Designing a minibinder against a Thermosipho biotin ligase

The surface this binder covers is mostly helical, a patch of aromatic and aliphatic side chains bordered by lysines and an arginine. It belongs to the BirA family biotin operon repressor/biotin-[acetyl-CoA-carboxylase] ligase from Thermosipho. All structures and binding changes here are a computational model's predictions, not experimental observations.

Target sequence: MLEKSKLICFDKINSTNTYVKENYKNLDNGTIVLAKVQTQGRGRLGRVWISQEGGLWFSILFKKNLKYPNFYTKLSAITLLSILKNLKISAKIKWPNDIFFKGKKLSGILTEIISKNGKVQAIVVGIGLNVNNETPPEGTSVSKVTGKKFEINLILEIFINKFNIYYKFFRLFPFLLTIAWKKNLIFKRNDTINGYKIKKITSEYLIVQKNDFKKKISSIHELEGG

Starting binder, 87 residues: MEEDKKVVERLMKIVEDLKKEGDDGDDDDEDAEALRKKFKEAIKENKNEELFEILMMLLSTGDVLDFSEDQYRKLKEAIEELKRRRR

Backbone model:
């Protein structure tokens, strides 16, 4: 699925997701775009992803099997958790796609769909993992947690290998991917967040209830305002 | 042939236990039900060689599926049984 021979590297770029979105017609399925620094790194809902040197900042282009974009998002999250577990970091998923350890953000995943005339043309999965880089106070890094520095290209190589193994298996049994993803969530069904009880969890939305009011949310931030 | 059925039954038991652990016992996701049926069919149609490869791949996912020691043991026993038959 992913091949190291399809790796494109930049020292500095605005965003790896932006590069893939602008160039996807001339890129192969499974192309990886890696940057040492992103000057305009993006998170979900217009948020900024700080992407200084020392972290792992890359995007993956998918041009095949585009019916279920969430498959690639979940697969990426699970692959990261497996890597982190091998480093003795028992991280969890903060719904929907953020990787947290002891209340601090290690990684974010941003999946973007490229459509033309109502038809999905490609899926871009952007991944930011804090490794050796400085982080804001609400974040952490692999080096802060372990006390060690790591080679970025080695972590990427491990990601490629694990992603390909998991892709082969979970393509056959995608409901097991959903089970693995749910088992690794910080918040589970029937948990309470800011007075809201979680009634249903999907990769795209939650259904929450407070008193007699149910609502459908696409971000945890929708619960912080009250 | 009968031993193959026993290996499939062990695998399905592991899968059903994982389903219960990862879900609240009520599955409103229609895609998950359809995929569970597909999983059962794929296992039933596989030859011993293909079943061995599926079991090895499932073992490799034990870290992300959070297998219990009992689930690891059952899976490893099924793998070893298939190895013995191929000799």
């Amino acid at each position: 699925m992913l091949e190291k021979s399809k790796l494109i590297c930049f020292d500095k770029i605005n965003s790896t997701n932006t590069y893939v979105k602008e160039n996807y017609k001339n890129l192969d399925n499974g192309t990886i775009v890696l940057a040492k620094v992103q000057t305009q790194g993006r998170g979900r809902l217009g948020r900024v992803w700080i992407s200084q040197e020392g972290g792992l900042w890359f995007s993956i282009l998918f041009k095949k099997n585009l019916k279920y974009p969430n498959f690639y998002t979940k697969l990426s999250a699970i692959t990261l958790l497996s890597i982190l577990k091998n480093l003795k970091i028992s991280a969890k998923i903060k719904w929907p796609n953020d990787i947290f350890f002891k209340g601090k953000k290690l990684s974010g995943i941003l999946t973007e769909i490229i459509s033309k005339n109502g038809k999905v043309q490609a899926i871009v999965v952007g991944i930011g993992l804090n490794v050796n880089n400085e982080t804001p106070p609400e974040g952490t890094s692999v080096s802060k947690v372990t006390g060690k520095k790591f080679e970025i290209n080695l972590i990427l190589e491990i990601f490629i290998n694990k992603f390909n193994i998991y892709y082969k298996f979970f393509r056959l049994f995608p409901f097991l991917l959903t089970i693995a993803w749910k088992k690794n969530l910080i918040f589970k069904r029937n948990d309470t967040i800011n007075g809201y009880k979680i009634k249903k969890i999907t990769s795209e939305y939650l259904i929450v209830q407070k008193n007699d009011f149910k609502k459908k949310i696409s971000s945890i931030h929708e619960l912080e305002g009250g | 042939m009968e031993e193959d059925k026993k290996v499939v039954e062990r695998l399905m038991k592991i899968v059903e236990d994982l389903k219960k652990e990862g879900d609240d016992g009520d599955d409103d996701d229609e895609d998950a039900e359809a995929l569970r049926k597909k999983f059962k069919e794929a296992i039933k149609e596989n030859k011993n060689e293909e079943l061995f490869e599926i079991l090895m791949m499932l073992l490799s996912t034990g870290d992300v599926l959070d297998f219990s020691e009992d689930q690891y043991r059952k899976l490893k026993e099924a793998i070893e049984e298939l190895k013995r038959r191929r000799r």

Every edit is to the binder. Each mutant is built on and compared with the reference, meaning the best design so far.

Mutant 1. What does F39Y+S60T do? Phe39 in helix 2 lies against target Phe173 and Phe175, while Ser60 in helix 3 grazes target Ile165 and Tyr166. Prediction: the pair is neutral, and the reference stays. Tyr39 keeps only Phe173, and Thr60 remains peripheral. Binder Leu35 loses target Phe175 as binder Leu18 gains target Leu176, so the changes may balance.

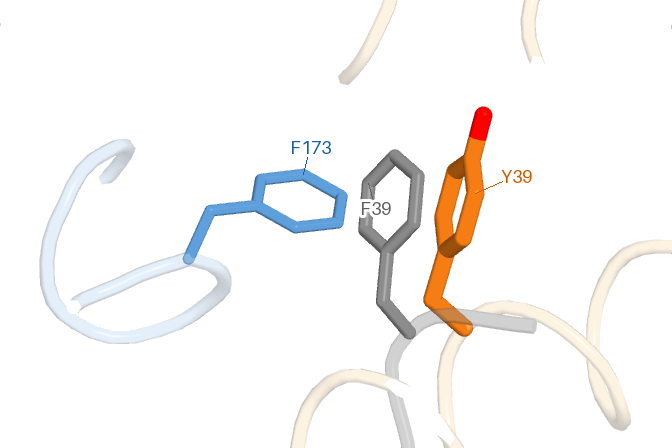
F39Y beside target Phe173, with the old binder laid onto the new pose, the old side chain gray, the new one orange and target residues blue. In every panel, a dashed line is a polar contact in that particular model; the description keeps to bonds found in a majority of the models.

Mutant 2. How does L35M+M57Y fare? Leu35 in helix 2 touches target Phe175, and Met57 in helix 3 rests on target Lys168 and Phe169. Prediction: this combination is deleterious and is dropped. Both positions keep their partners, and Tyr57 adds a hydrogen bond to Lys168. However, binder Ile54 and Val64 lose target Phe173 and Ser82, respectively. The rigid ring may unsettle helix 3, though neither edit is tested alone.

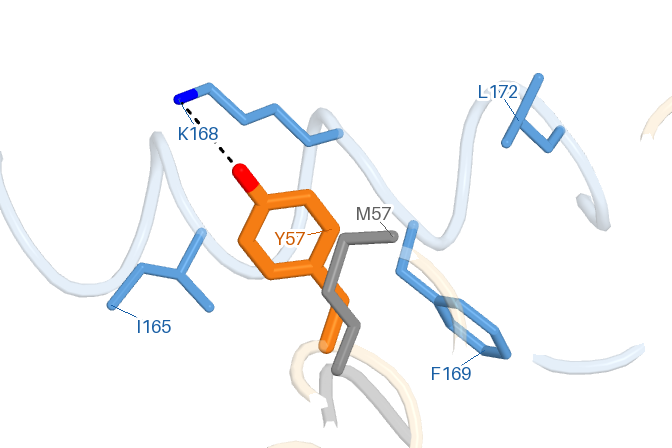
M57Y with target Ile165, Lys168, Phe169 and Leu172.

Mutant 3. What follows from G22A? Gly22, at the end of helix 1, only brushes target Lys183. Prediction: the edit is beneficial, and this mutant becomes the reference. The new methyl group meets target Ile179. Alanine probably adds a little hydrophobic contact while also favoring a helix more than glycine does.

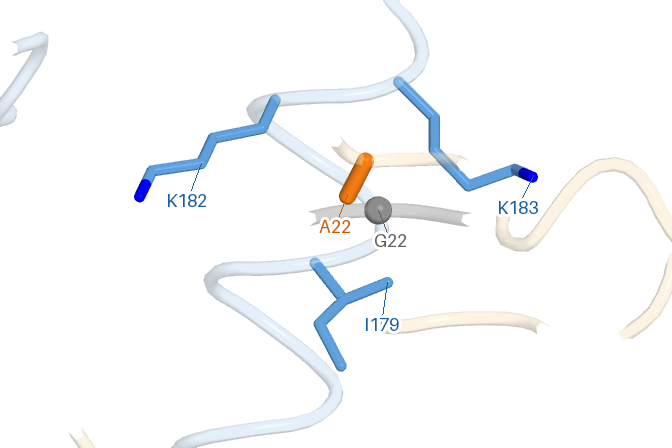
G22A with target Ile179, Lys182 and Lys183.

Mutant 4. What is the effect of I54S? Ile54 in helix 3 sits against target Phe173. Prediction: serine is strongly deleterious and is not kept. Ser54 touches target Phe169 instead, and despite some new contacts elsewhere, binder Asp63 loses its hydrogen bond to target Tyr166. A small polar side chain likely covers this aromatic patch poorly.

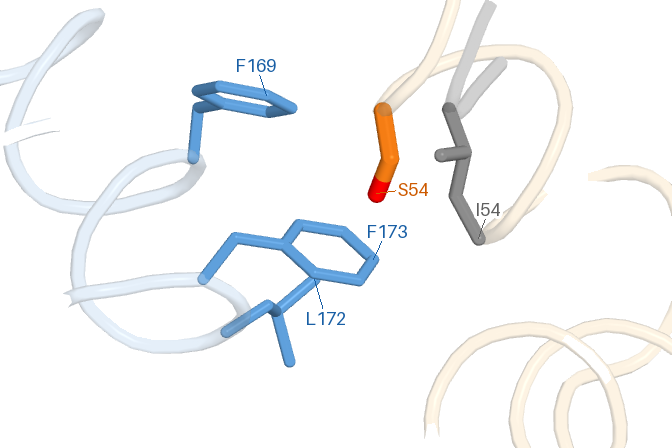
I54S with target Phe169, Leu172 and Phe173.

Mutant 5. And L58Q? Leu58, a turn further along helix 3, contacts target Phe169. Prediction: this edit is highly deleterious, so leucine stays. The model cannot place the binder with confidence, leaving no new contacts to interpret. Burying a polar amide against a phenyl ring is a plausible cost.

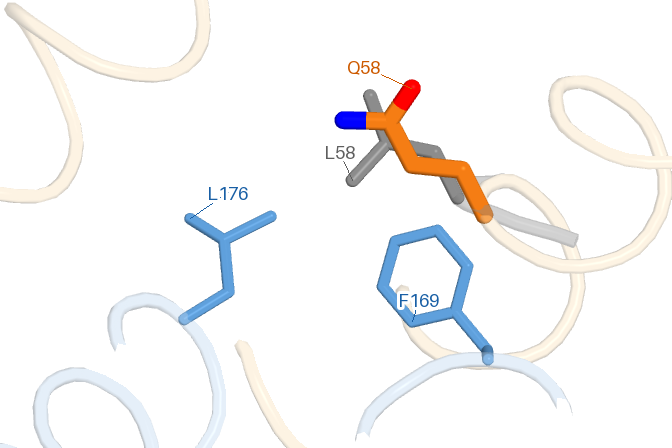
L58Q with target Phe169 and Leu176.

Mutant 6. What happens with A22R+V64I? Ala22 touches target Ile179. Val64 in helix 3 nestles among target Ile78, Ser82 and Tyr166, with a backbone hydrogen bond to Asn184. Prediction: together they are strongly deleterious, and both are discarded. Ile64 keeps those contacts and adds target Phe170, but Arg22 hardly reaches Ile179, and binder Lys19 loses it. Arginine may suit this lysine-bordered spot poorly, or isoleucine may crowd its pocket.

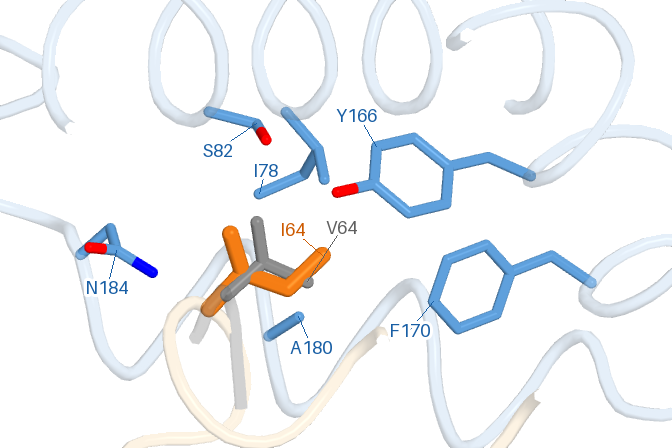
V64I among target Ile78, Ser82, Tyr166, Phe170, Ala180 and Asn184.

Mutant 7. What does E21N+E53Q change? Glu21 in helix 1 forms a salt bridge with target Lys183, while Glu53 in helix 3 has no stable partner on the target. Prediction: the double edit is deleterious, leaving the reference unchanged. Asn21 only skims Lys183, and Gln53 still has no partner. The lost salt bridge is the likeliest cause, although removing either acid could matter beside such a basic surface.

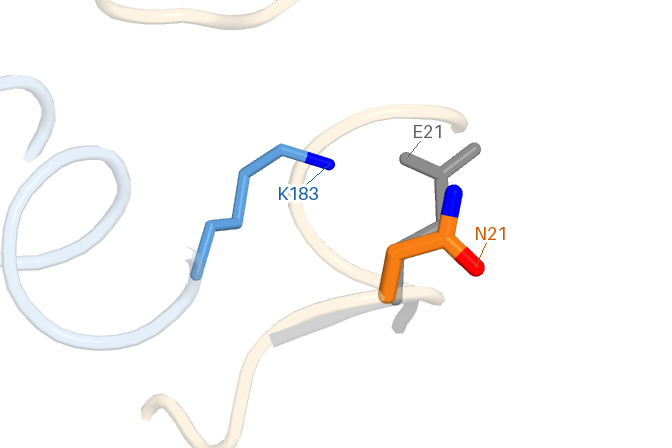
E21N with target Lys183.

Mutant 8. How does V15W compare? Val15 in helix 1 leans on target Phe175. Prediction: tryptophan is deleterious here and is set aside. It reaches both Phe175 and Ile179 of the target, but binder Lys19 loses Ile179 and binder Asp63 loses its hydrogen bond to target Tyr166. The large ring may gain its contact by displacing others.

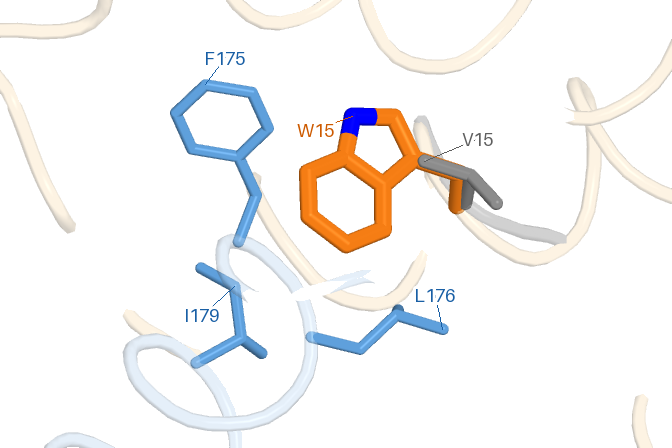
V15W with target Phe175, Leu176 and Ile179.

Mutant 9. What comes of D23Q+S60Y? Asp23, in the loop after helix 1, makes a salt bridge with target Arg189, and Ser60 lies at the edge of target Ile165 and Tyr166. Prediction: the outcome is neutral, so neither edit carries forward. Gln23 trades the salt bridge for a backbone hydrogen bond to Arg189. Tyr60 settles on Ile165 and Tyr166 and hydrogen-bonds to target Lys162. A gain at one site may offset a loss at the other.

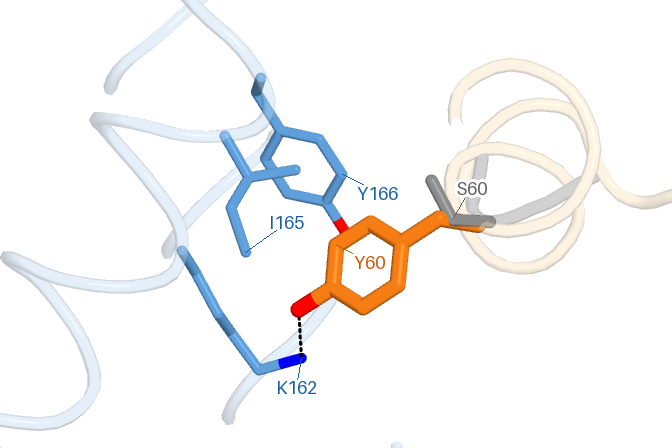
S60Y with target Lys162, Ile165 and Tyr166.

Mutant 10. What about L18D+M57L? Leu18 in helix 1 makes glancing contact with target Ile179 and Lys183, and Met57 lies on target Lys168 and Phe169. Prediction: these edits are deleterious and go no further. Leu57 keeps both partners and Asp18 meets Ile179, but the binder shifts. It gains a salt bridge from Asp63 to target Lys162 while losing those to target Lys183 and Arg189. A charge in place of Leu18 may disturb how helix 1 sits.

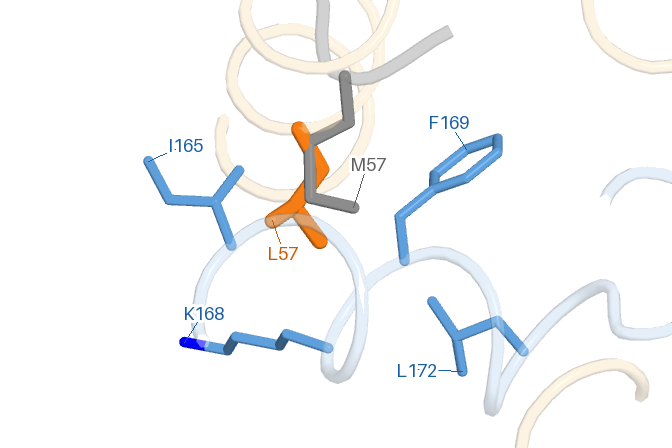
M57L with target Ile165, Lys168, Phe169 and Leu172.

Mutant 11. Where does L18E+A22L lead? Both positions face target Ile179, Leu18 loosely and Ala22 more closely, and Leu18 also grazes target Lys183. Prediction: the pair is strongly deleterious, and the reference holds. Glu18 gains a salt bridge to Lys183 and Leu22 still contacts Ile179, so the contacts do not explain the result. Leu18 may support the binder's own fold, or position 22 may have little room.

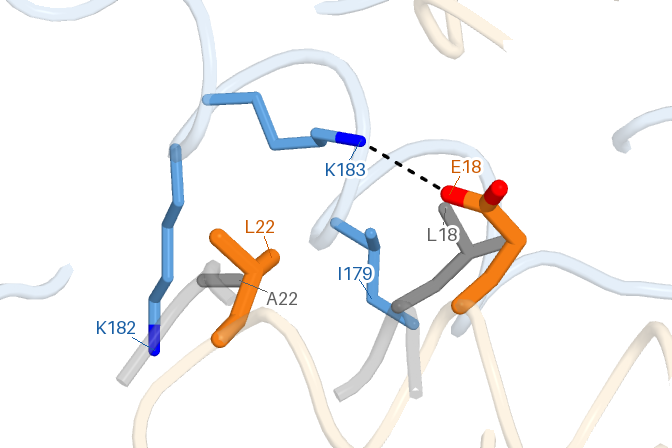
L18E+A22L with target Ile179, Lys182 and Lys183.

Mutant 12. What does L35M+D66K do? In the reference, Leu35 touches target Phe173 and Phe175, while Asp66, in the loop after helix 3, just brushes target Lys183. Prediction: this pair is strongly beneficial and gives the new reference. Met35 keeps both rings and also reaches target Leu176. Lys66 lies along Lys183 and hydrogen-bonds to it, including to its backbone, despite the like charge of target Lys92 nearby. Both edits could help, and since L35M also appears in the deleterious mutant 2, it cannot take the credit alone.

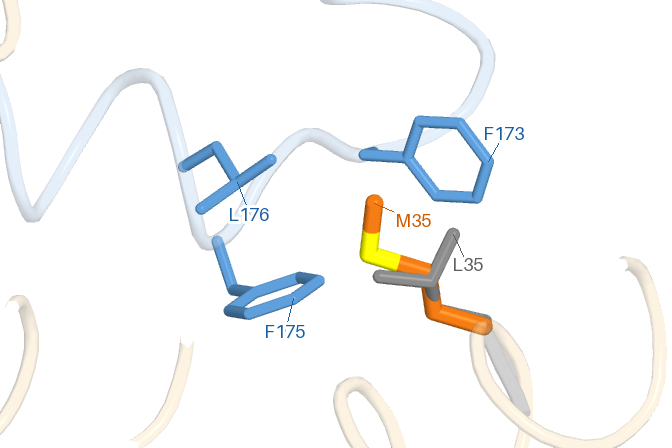
L35M with target Phe173, Phe175 and Leu176.

Mutant 13. How does L18K+L65M turn out? Leu18 remains at the fringe of target Ile179 and Lys183. Leu65 in helix 3 rests on target Ile179 and Ala180, with a backbone hydrogen bond to Lys183. Prediction: the combination is highly deleterious and is rejected. Lys18 puts a positive charge beside Lys183. Met65 adds target Leu176 but loses the hydrogen bond, and binder Lys66 loses its bond to the Lys183 backbone. Repulsion and lost anchoring may both contribute.

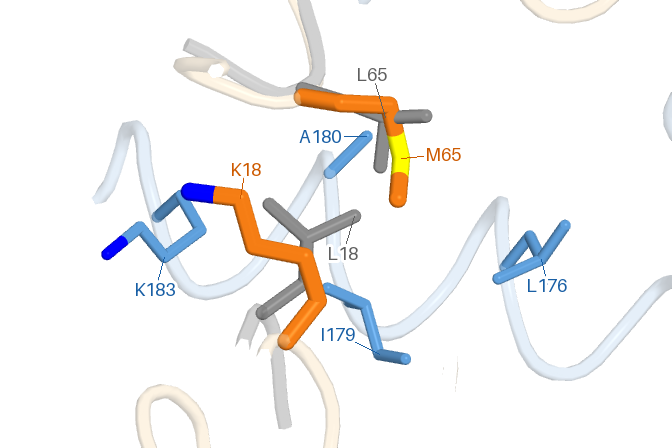
L18K+L65M with target Leu176, Ile179, Ala180 and Lys183.

Mutant 14. What results from I54F+M57S? Ile54 now contacts target Leu172 and Phe173, next to Met57 on target Lys168 and Phe169. Prediction: the change is neutral, and the reference is retained. Phe54 spans Phe169 and Phe173, while Ser57 keeps only Phe169, and binder Glu53 loses a salt bridge it has formed with Lys168. The larger residue may compensate for its smaller neighbor.

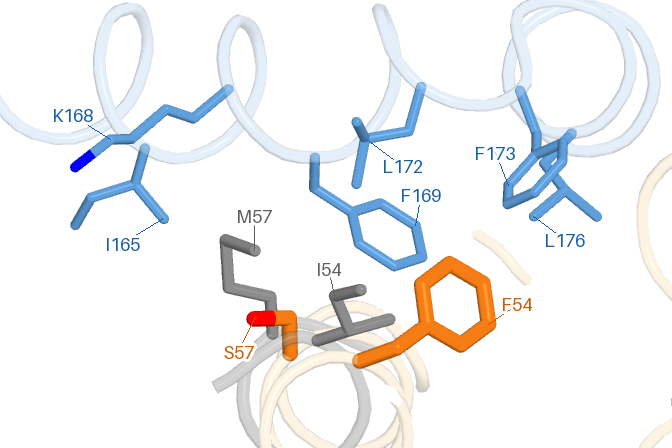
I54F+M57S with target Ile165, Lys168, Phe169, Leu172, Phe173 and Leu176.

Mutant 15. What is the effect of A32K+I54M? Ala32 in helix 2 scarcely reaches target Phe175, and Ile54 lies against target Leu172 and Phe173. Prediction: the two are jointly beneficial, and the reference now includes both. Lys32 rests on Phe175, presumably through its hydrocarbon stem. Met54 has the same partners as isoleucine, but its flexible, unbranched chain may fit them better.

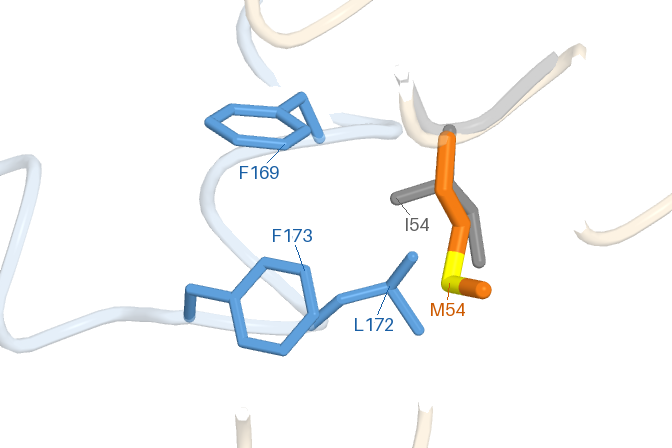
I54M with target Phe169, Leu172 and Phe173.

Mutant 16. What does M54L bring? Met54 sits on target Leu172 and Phe173. Prediction: leucine is neutral, so methionine remains. Leu54 touches those residues and target Phe169 only lightly. Its similar size and hydrophobicity apparently suffice even with looser contact.

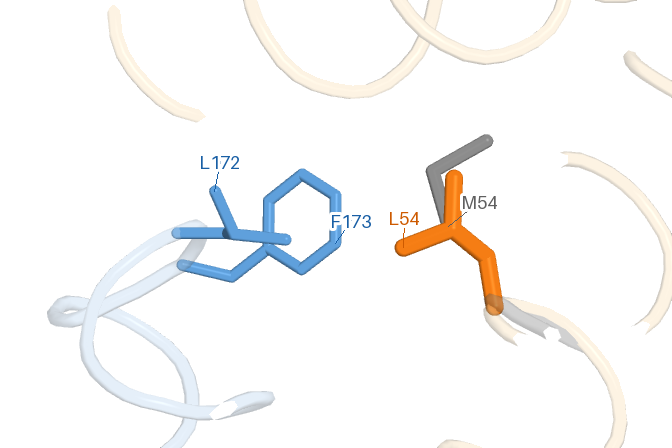
M54L with target Leu172 and Phe173.

Mutant 17. How does D27V+M57W fare? Asp27, in the loop between helices 1 and 2, makes no lasting target contact, and Met57 covers target Lys168 and Phe169. Prediction: this mutant is deleterious and is not adopted. Val27 reaches target Phe175 and Ile179, binder Asp26 pairs with target Lys182, and Trp57 keeps methionine's partners. Yet binder Lys19 loses Ile179, and the salt bridge from binder Glu53 to Lys168 breaks. As in mutant 2, a ring at 57 may disturb its neighbors, though the loop edit could also be responsible.

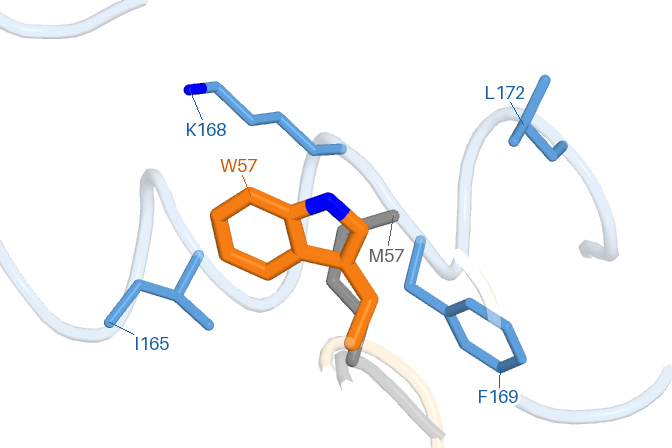
M57W with target Ile165, Lys168, Phe169 and Leu172.

Mutant 18. What happens with M54I? Met54 contacts target Leu172 and Phe173, and this edit restores the original residue while keeping binder Lys32. Prediction: the reversal is deleterious, and methionine is kept. Ile54 holds Phe173 but misses Leu172. This isolates a contribution from methionine in mutant 15. Since leucine does about as well, isoleucine's branch next to the backbone may be the drawback.

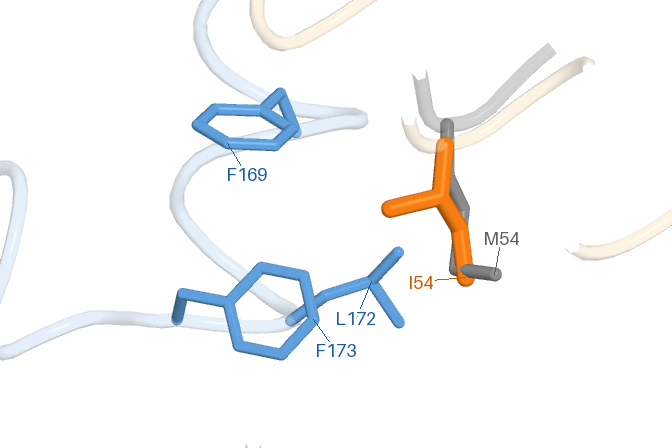
M54I with target Phe169, Leu172 and Phe173.

The best design overall is mutant 15, which carries G22A+A32K+L35M+I54M+D66K. It has a confidently modelled interface and is predicted to bind far better than the starting binder.

Final sequence: MEEDKKVVERLMKIVEDLKKEADDGDDDDEDKEAMRKKFKEAIKENKNEELFEMLMMLLSTGDVLKFSEDQYRKLKEAIEELKRRRR

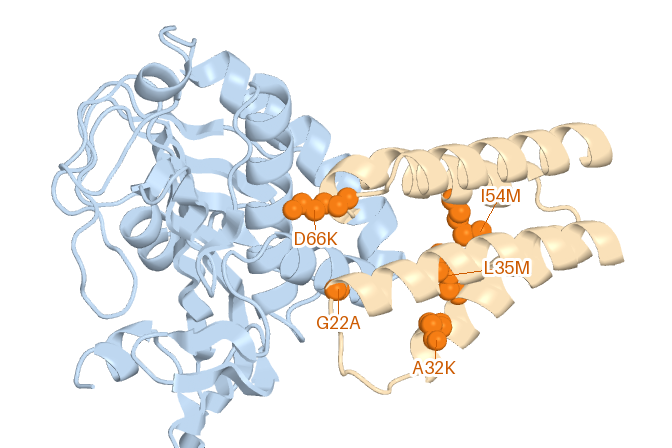
The final complex, with the target pale blue, the binder pale orange and side chains that differ from the start shown as orange spheres.

The predictions favor a hydrophobic center laid over target Phe169, Leu172, Phe173 and Phe175. On the binder, that means leucine at 58, methionine or leucine at 54, and valine rather than tryptophan at 15. Met35 and Lys32 also cover this patch, though each arrives with a second edit. Alanine at 22 suits target Ile179. Thr61 and Val64 lie against target Tyr166 and Phe170, Asp63 hydrogen-bonds to target Ser82 and Tyr166, and the backbones of Val64 and Leu65 bond to target Asn184 and Lys183.

Around the rim, the favored design sets binder acids at 21, 23, 24 and 53 against target Lys183, Arg189, Lys182 and Lys168, respectively, while binder Lys66 hydrogen-bonds to Lys183. The clearest edits to avoid are serine at 54 and glutamine at 58. Charges at 18, long side chains at 22 and rings at 57 also look unfavorable, though only paired edits test them. Throughout, an added contact is no guarantee of better predicted binding, especially when existing ones are lost.